Student: The target is a PASTA domain-containing protein from an Erysipelotrichaceae bacterium.

Target sequence: MPYISKKRATEYGYDNPNLQTIQVPDKYPITDAKRWLKENGYLYKNHRKTTNYNRFIQNDVIRGAQYYSKTLPNGIILTFQKF

Starting nanobody: QVQLQESGGGLVAAGGSLRLSCAASGNDFVLGIMGWYRQAPGKERELVASINLVGRTKYADSVKGRFTISRDNAKNTVYLAMASLKPEDTAVYYCAAVDFPRARFLRPRESDYQYWGQGTQVTVSS

The two are predicted to dock like this:
């Protein structure tokens, strides 16, 4: 998984906080999840299956960032990083 | 329930610059897409620019290279930096947004936008 320093994230102009990961509950078929992500302009081509989710990386991991998550009513988890 | 409030409109000479801001307020929301529409007198309202949560953007061809959309997710605010303004940019500019996960496309159809600001006038004098 690619990562960068806080200094480089600032230099590159990353949003702060920025969306690092979208997790889609695995009860949704992967093809539906990918189509939805593609239609909304999110990264969708590569995913990692976890116990209950398909995880879609949206941005580099910022070393030392503070992470927080928000769970939407449909079960999607958005993970943000603040640096 | 999300409320959008635009600011930064006004009168500017051709070739000039202006920066619009739109702040979203409300409880327990995540905006998947924020964007700007404009409507000139006697014309249909048109998309100017949109931006998603990860900073991916779409622009109307008529503003490419002159306008820049950005967002500050901590403040739930979207900006439109307008440079090299022309008289044909004269319009009422509207902020618009769609809740995640209802944001279906980077460029949603106008009817897909759930929240709209009241509009701010931009007038570019020749």
């Amino acid at each position: 998984m690619p990562y960068i320093s806080k200094k480089r994230a600032t230099e590159y102009g990353y949003d702060n906080p920025n969306l690092q990961t979208i997790q889609v509950p695995d009860k949704y078929p992967i093809t539906d999840a990918k189509r939805w992500l593609k239609e909304n302009g999110y990264l969708y081509k590569n995913h990692r299956k976890t116990t209950n989710y398909n995880r879609f990386i949206q941005n580099d991991v910022i070393r030392g960032a503070q992470y927080y998550s928000k769970t939407l009513p449909n079960g999607i988890i958005l993970t943000f990083q603040k640096f | 329930q999300v409320q959008l409030q635009e600011s930064g409109g006004g009168l500017v000479a051709a070739g000039g610059s202006l920066r619009l801001s739109c702040a979203a307020s409300g409880n327990d929301f995540v905006l998947g897409i924020m964007g700007w529409y404009r409507q000139a007198p006697g014309k249909e309202r048109e998309l100017v620019a949109s931006i998603n949560l990860v900073g991916r953007t779409k622009y109307a061809d008529s503003v490419k290279g002159r306008f820049t959309i950005s967002r500050d997710n901590a403040k739930n605010t979207v900006y439109l930096a307008m440079a090299s303004l022309k008289p044909e940019d004269t319009a009422v500019y509207y902020c618009a947004a769609v809740d995640f996960p209802r944001a279906r496309f980077l460029r949603p159809r106008e009817s897909d936008y759930q929240y709209w600001g009241q509009g701010t006038q931009v007038t570019v004098s020749s």

How does the nanobody sit?

Tutor: Every structure and binding change here is computed, not measured. Numbering runs sequentially along each chain. In CDR3, the binder's F100 nestles among target I22, W36, Y42, L72 and L78, and its P101 rests on that tryptophan. In CDR2, L53 and V54 cover target L19 and Y42, N52 hydrogen-bonds to the backbone of target N40 and G41, and R56 leans on that glycine. In CDR1, V30 meets target K70 and L78.

Student: The first step combines V30S, R56K, R104Y and F105H. What happens?

Tutor: The set is predicted to be damaging relative to the reference, our best design so far, which remains the start. The variant has no reliable pose. Serine may weaken V30's nonpolar contact with target K70 and L78, but no single replacement can be blamed.

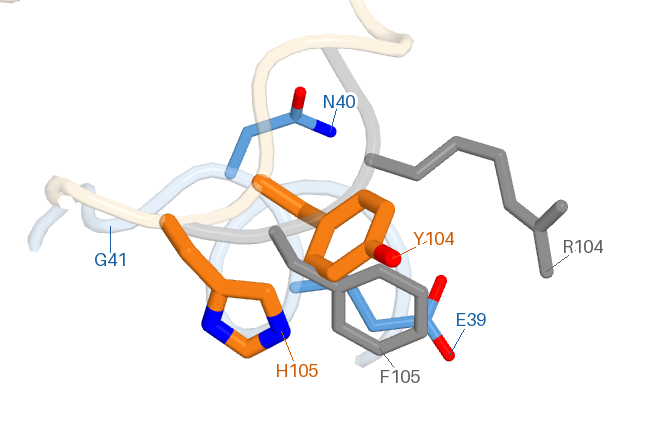
F105H and R104Y near target E39, N40 and G41, with old side chains gray, new ones orange and target residues blue. Here and below, any dashes link polar atoms that lie close in one sampled model; only those that persist from model to model count as bonds in the text.

Student: What about F105M alone?

Tutor: It is predicted to be damaging. F105 only grazes target E39, and the variant cannot be placed reliably, so the contacts do not explain the loss.

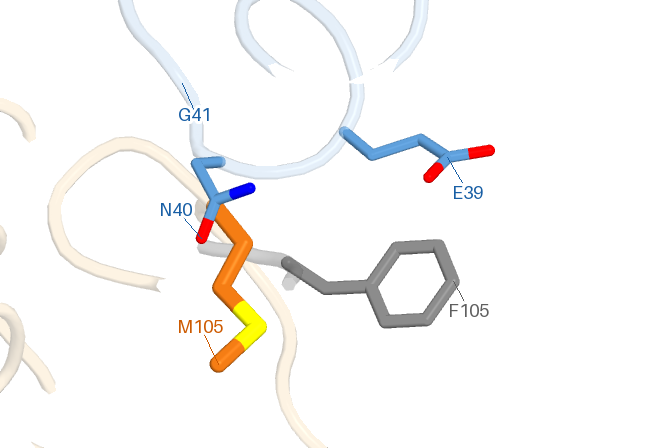
F105M laid onto the earlier pose, near target E39, N40 and G41.

Student: And N52R?

Tutor: That replacement is predicted to be damaging, with an uncertain pose. Asparagine's short amide bonds to the backbone of target N40 and G41, a geometry that long, charged arginine probably cannot reproduce.

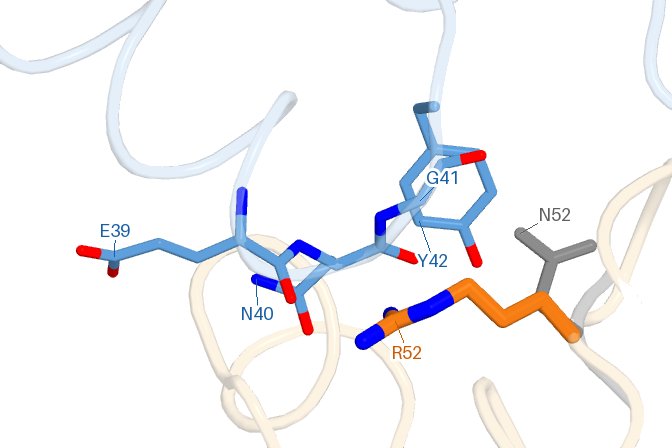
N52R laid onto the earlier pose, near target N40, G41 and Y42.

Student: How do G55T and F105Y fare?

Tutor: Together they are predicted to be damaging. The original residues merely brush target D15 and E39, respectively, and without a dependable new pose the cause stays open.

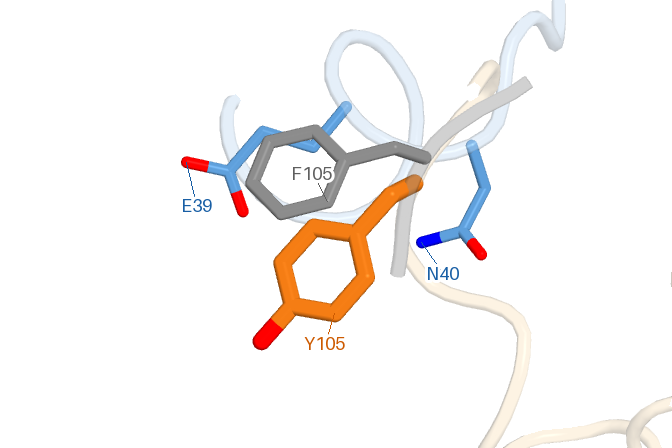
F105Y overlaid on the earlier pose, beside target E39 and N40.

Student: What does L53V do?

Tutor: Valine is predicted to be damaging, and leaves the placement unclear. Leucine lies against target L19 and Y42, which a shorter side chain may struggle to reach.

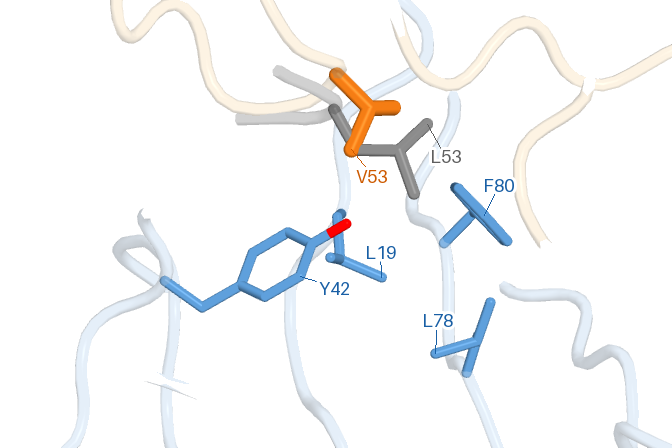
L53V with target L19, Y42, L78 and F80.

Student: And L53Y?

Tutor: Tyrosine is also predicted to be damaging, again without a settled pose. With both smaller and larger residues losing, the patch at target L19 and Y42 seems to prefer leucine's shape.

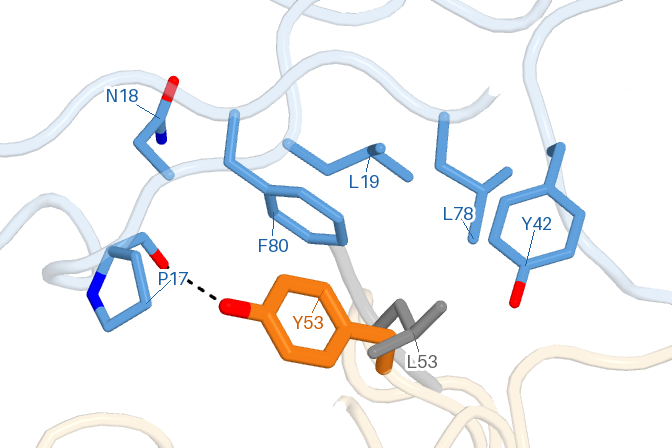
L53Y with target P17, L19, Y42 and F80.

Student: What follows from G32S with R104N?

Tutor: This pair is predicted to be tolerated, essentially neutral, and the start remains the reference. G32 makes a backbone hydrogen bond to target Y42, while R104 skims target W36. The variant's pose is uncertain, so whether that bond survives is unknown.

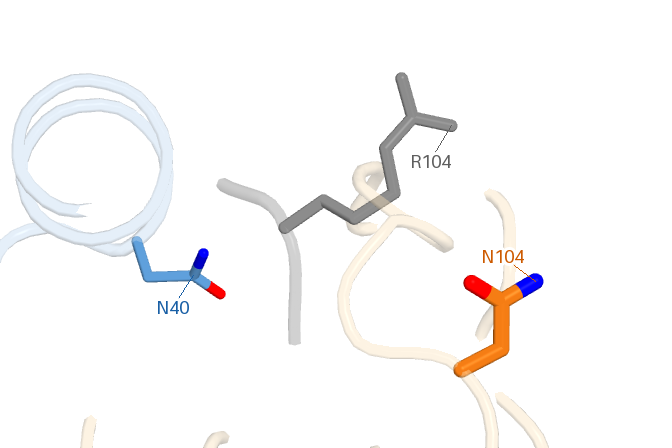
R104N laid onto the earlier pose, near target N40.

Student: How about P101Q with L106N?

Tutor: This step is predicted to be advantageous and becomes the reference. Position 101 trades target W36 for L72 and P73. Where L106 only brushes target N40, N106 forms a backbone-to-backbone hydrogen bond with target E39. Binder L53 also gains target F80, and binder A103 makes a backbone bond to target W36. Removing proline may let the loop settle differently, though the replacements are not separated.

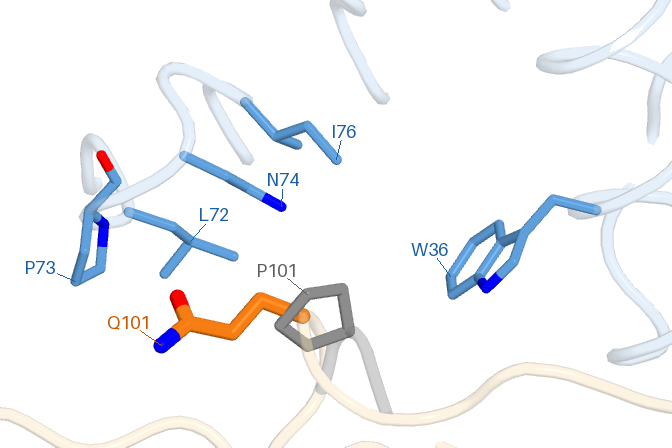
P101Q with target W36, L72, P73 and N74.

Student: From that reference, what do I33Q and N52L do?

Tutor: They are predicted to be damaging. Position 33 loses its faint touch on target N40. L52 rests against target N40 and G41, but its hydrocarbon side chain cannot supply asparagine's hydrogen bond, a plausible cost.

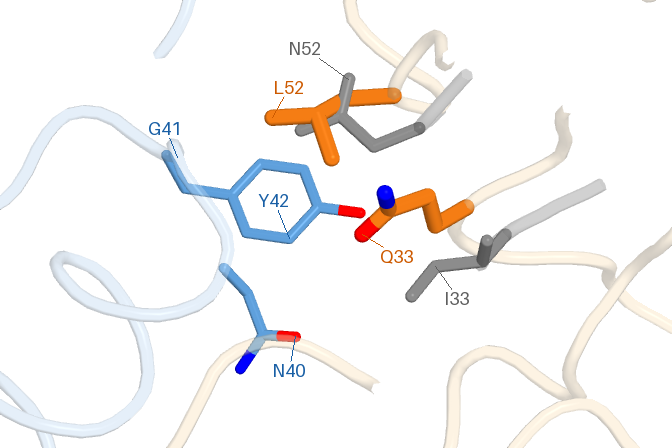
N52L and I33Q with target N40, G41 and Y42.

Student: And G32H, N52K, A103S and N106R together?

Tutor: The combination is predicted to be severely damaging, with no trustworthy pose. In the reference, positions 52, 103 and 106 hydrogen-bond to target N40, W36 and E39, respectively, so several polar links may be disturbed at once.

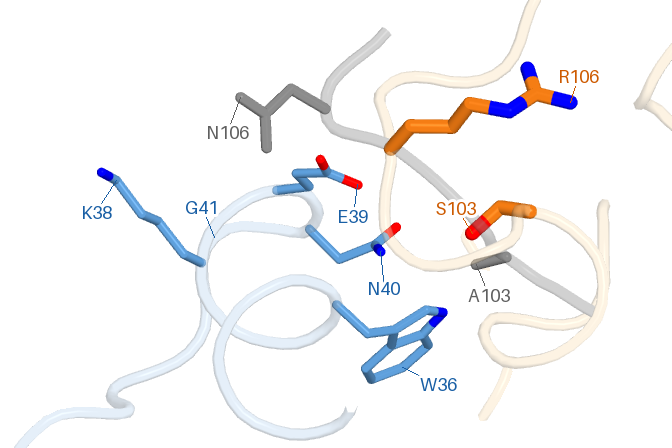
N106R and A103S overlaid on the earlier pose, near target W36, K38, E39 and N40.

Student: What about G32R, L53I, F105Q and N106S?

Tutor: These are predicted to be damaging. I53 keeps target L19 and Y42 but loses target F80 and the backbone bond to the tyrosine. Binder F100 loses target I22, and the bonds to target W36 and E39 disappear. Q105 and S106 make backbone bonds to target N40, and CDR1 gains packing, though R32 finds no stable partner. Apparently the gains cannot cover the losses.

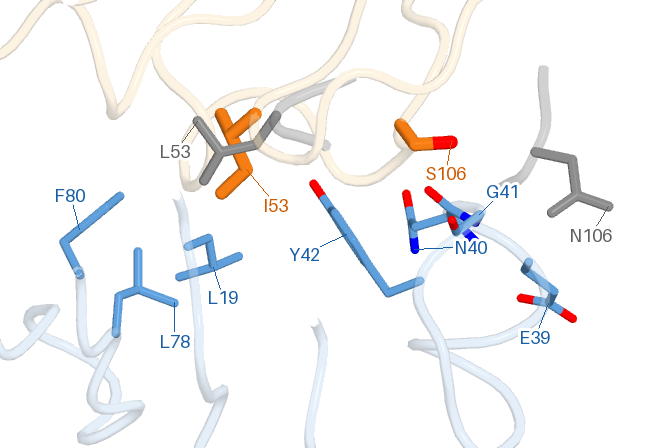
L53I and N106S with target L19, E39, N40, Y42 and F80.

Student: How does F100P fare?

Tutor: It is predicted to be strongly damaging, leaving no reliable placement. The phenyl ring fills a hydrophobic site lined by target I22, W36, Y42, L72, I76 and L78. Proline probably leaves that space empty while also constraining the backbone.

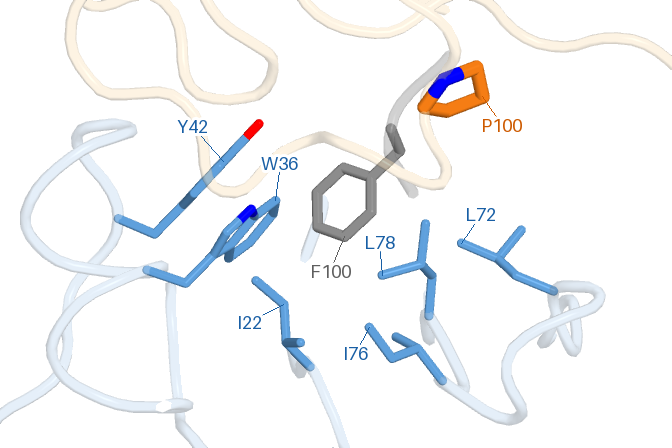
F100P laid onto the earlier pose, among target I22, W36, Y42, L72, I76 and L78.

Student: And N52K by itself?

Tutor: Lysine alone is predicted to be severely damaging, with the pose unresolved. Like arginine, it seems too long to replace asparagine against the target's N40 backbone. It could account for much of the loss in the earlier combination containing it.

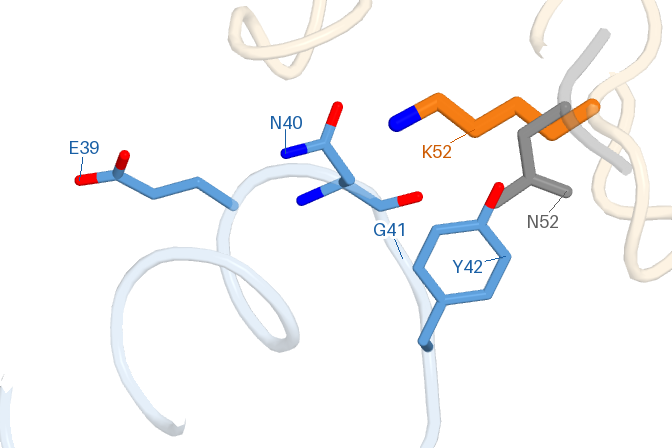
N52K with target E39, N40, G41 and Y42.

Student: What about N52P?

Tutor: Proline, too, is predicted to be severely damaging. No dependable pose emerges, and proline has no donor for the target's N40 backbone. Taken together, the replacements here suggest a need for a short side chain that can hydrogen-bond.

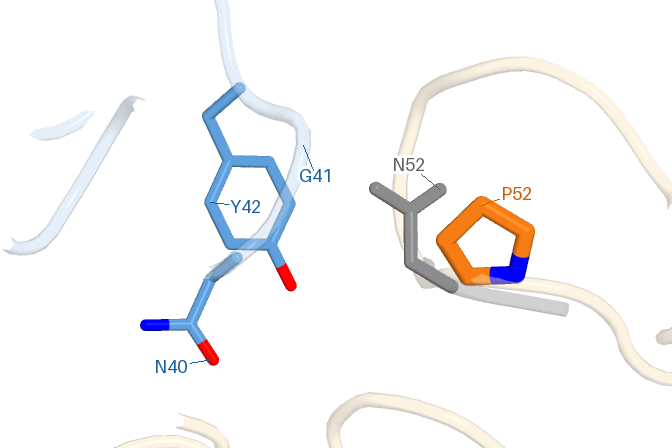
N52P with target N40, G41 and Y42.

Student: What does L53S do?

Tutor: It is predicted to be highly damaging, and the placement is uncertain. Small, polar serine presumably cannot cover target L19, Y42 and F80 as leucine does.

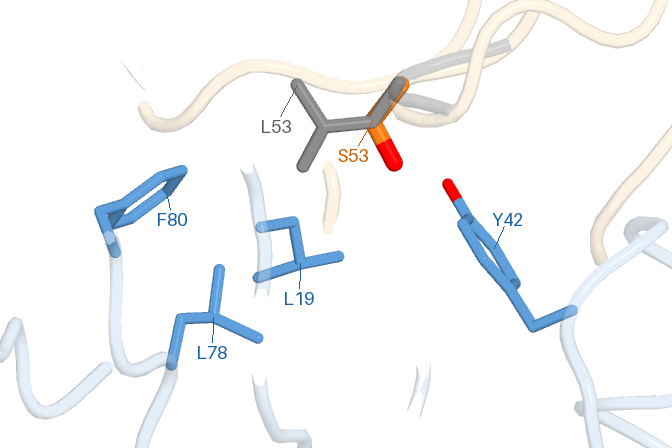
L53S overlaid on the earlier pose, near target L19, Y42 and F80.

Student: And D99P?

Tutor: This replacement is predicted to be strongly advantageous and joins the reference. Neither residue holds a lasting target contact. Nearby, binder A103 gains a backbone bond to target N40 and binder F105 settles against that same residue, although binder N52 loses its packing on target Y42. The effect looks indirect: proline may brace CDR3 beside F100, or removing the charge may help.

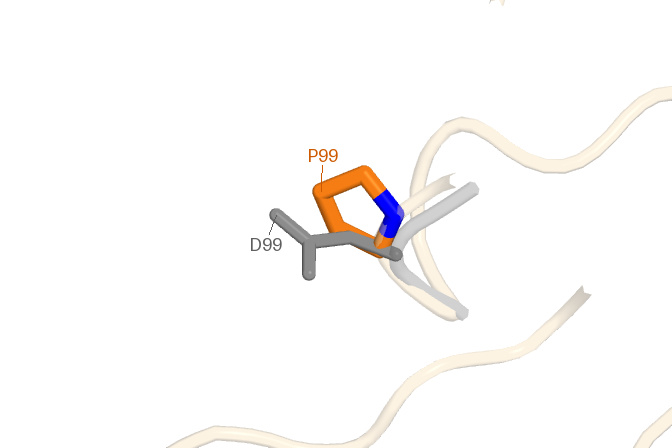
D99P, with no target residue close enough to be drawn.

Student: What comes of F29S, V98Q, N106R and P108Q?

Tutor: The set is predicted to be advantageous, and all are carried forward. S29, Q98 and Q108 have no persistent target partner. R106 preserves backbone bonding and packing with target E39, whose negative charge may suit it despite the target's positive K38 nearby. Binder R104 and F105 also engage that glutamate, and binder N52 regains target Y42. Credit belongs to the group.

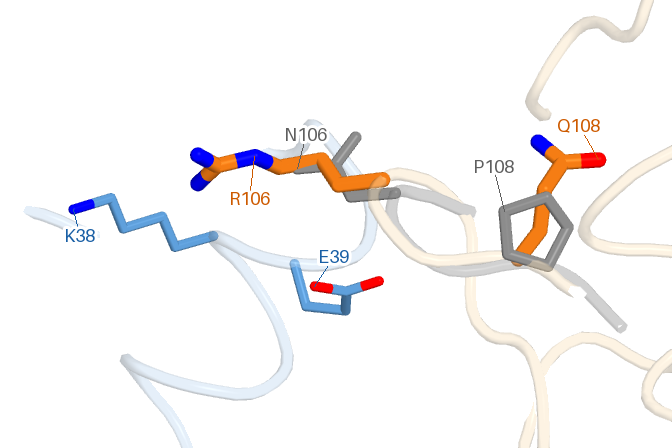
N106R and P108Q with target K38 and E39.

Student: How about V30G, R56K, F100L and A103L?

Tutor: This step is predicted to be severely damaging, so the reference stands. With no credible pose, the cause is uncertain. Glycine removes the side chain touching target K70, L72 and L78, L100 may underfill the hydrophobic site, and L103 may crowd the loop near target N40.

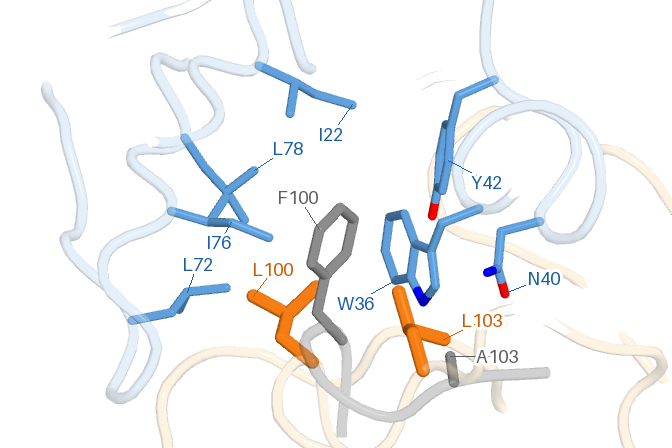
F100L and A103L laid onto the earlier pose, near target W36, N40, Y42 and L72.

Student: Which design is best overall?

Tutor: The one carrying F29S, V98Q, D99P, P101Q, L106R and P108Q. It has a confidently modelled interface and is predicted to be far better than the start.

Its sequence: QVQLQESGGGLVAAGGSLRLSCAASGNDSVLGIMGWYRQAPGKERELVASINLVGRTKYADSVKGRFTISRDNAKNTVYLAMASLKPEDTAVYYCAAQPFQRARFRRQRESDYQYWGQGTQVTVSS

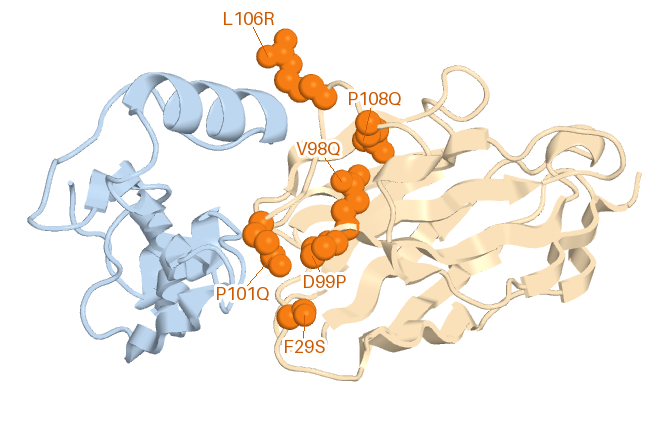
The final complex, with the target pale blue, the binder pale orange and side chains that differ from the start as orange spheres.

Student: So what does this target want from a binder?

Tutor: The predictions favor phenylalanine at binder position 100, in the hydrophobic site around target W36 and Y42, and leucine at 53, against target Y42 and F80, with valines at 30 and 54 extending the nonpolar cover. At 52 they favor asparagine's short amide, bonding to the target's N40 backbone.

They also favor proline at binder position 99 and a CDR3 whose backbone bonds to the target's helical E39 and N40. Glutamine at 101 and arginine at 106 fit that arrangement, though their support comes only from combinations, and binder R107 forms a salt bridge with target E39. They argue against long, charged or nonpolar residues at 52, changing leucine's size or branching at 53, and removing the aromatic ring at 100.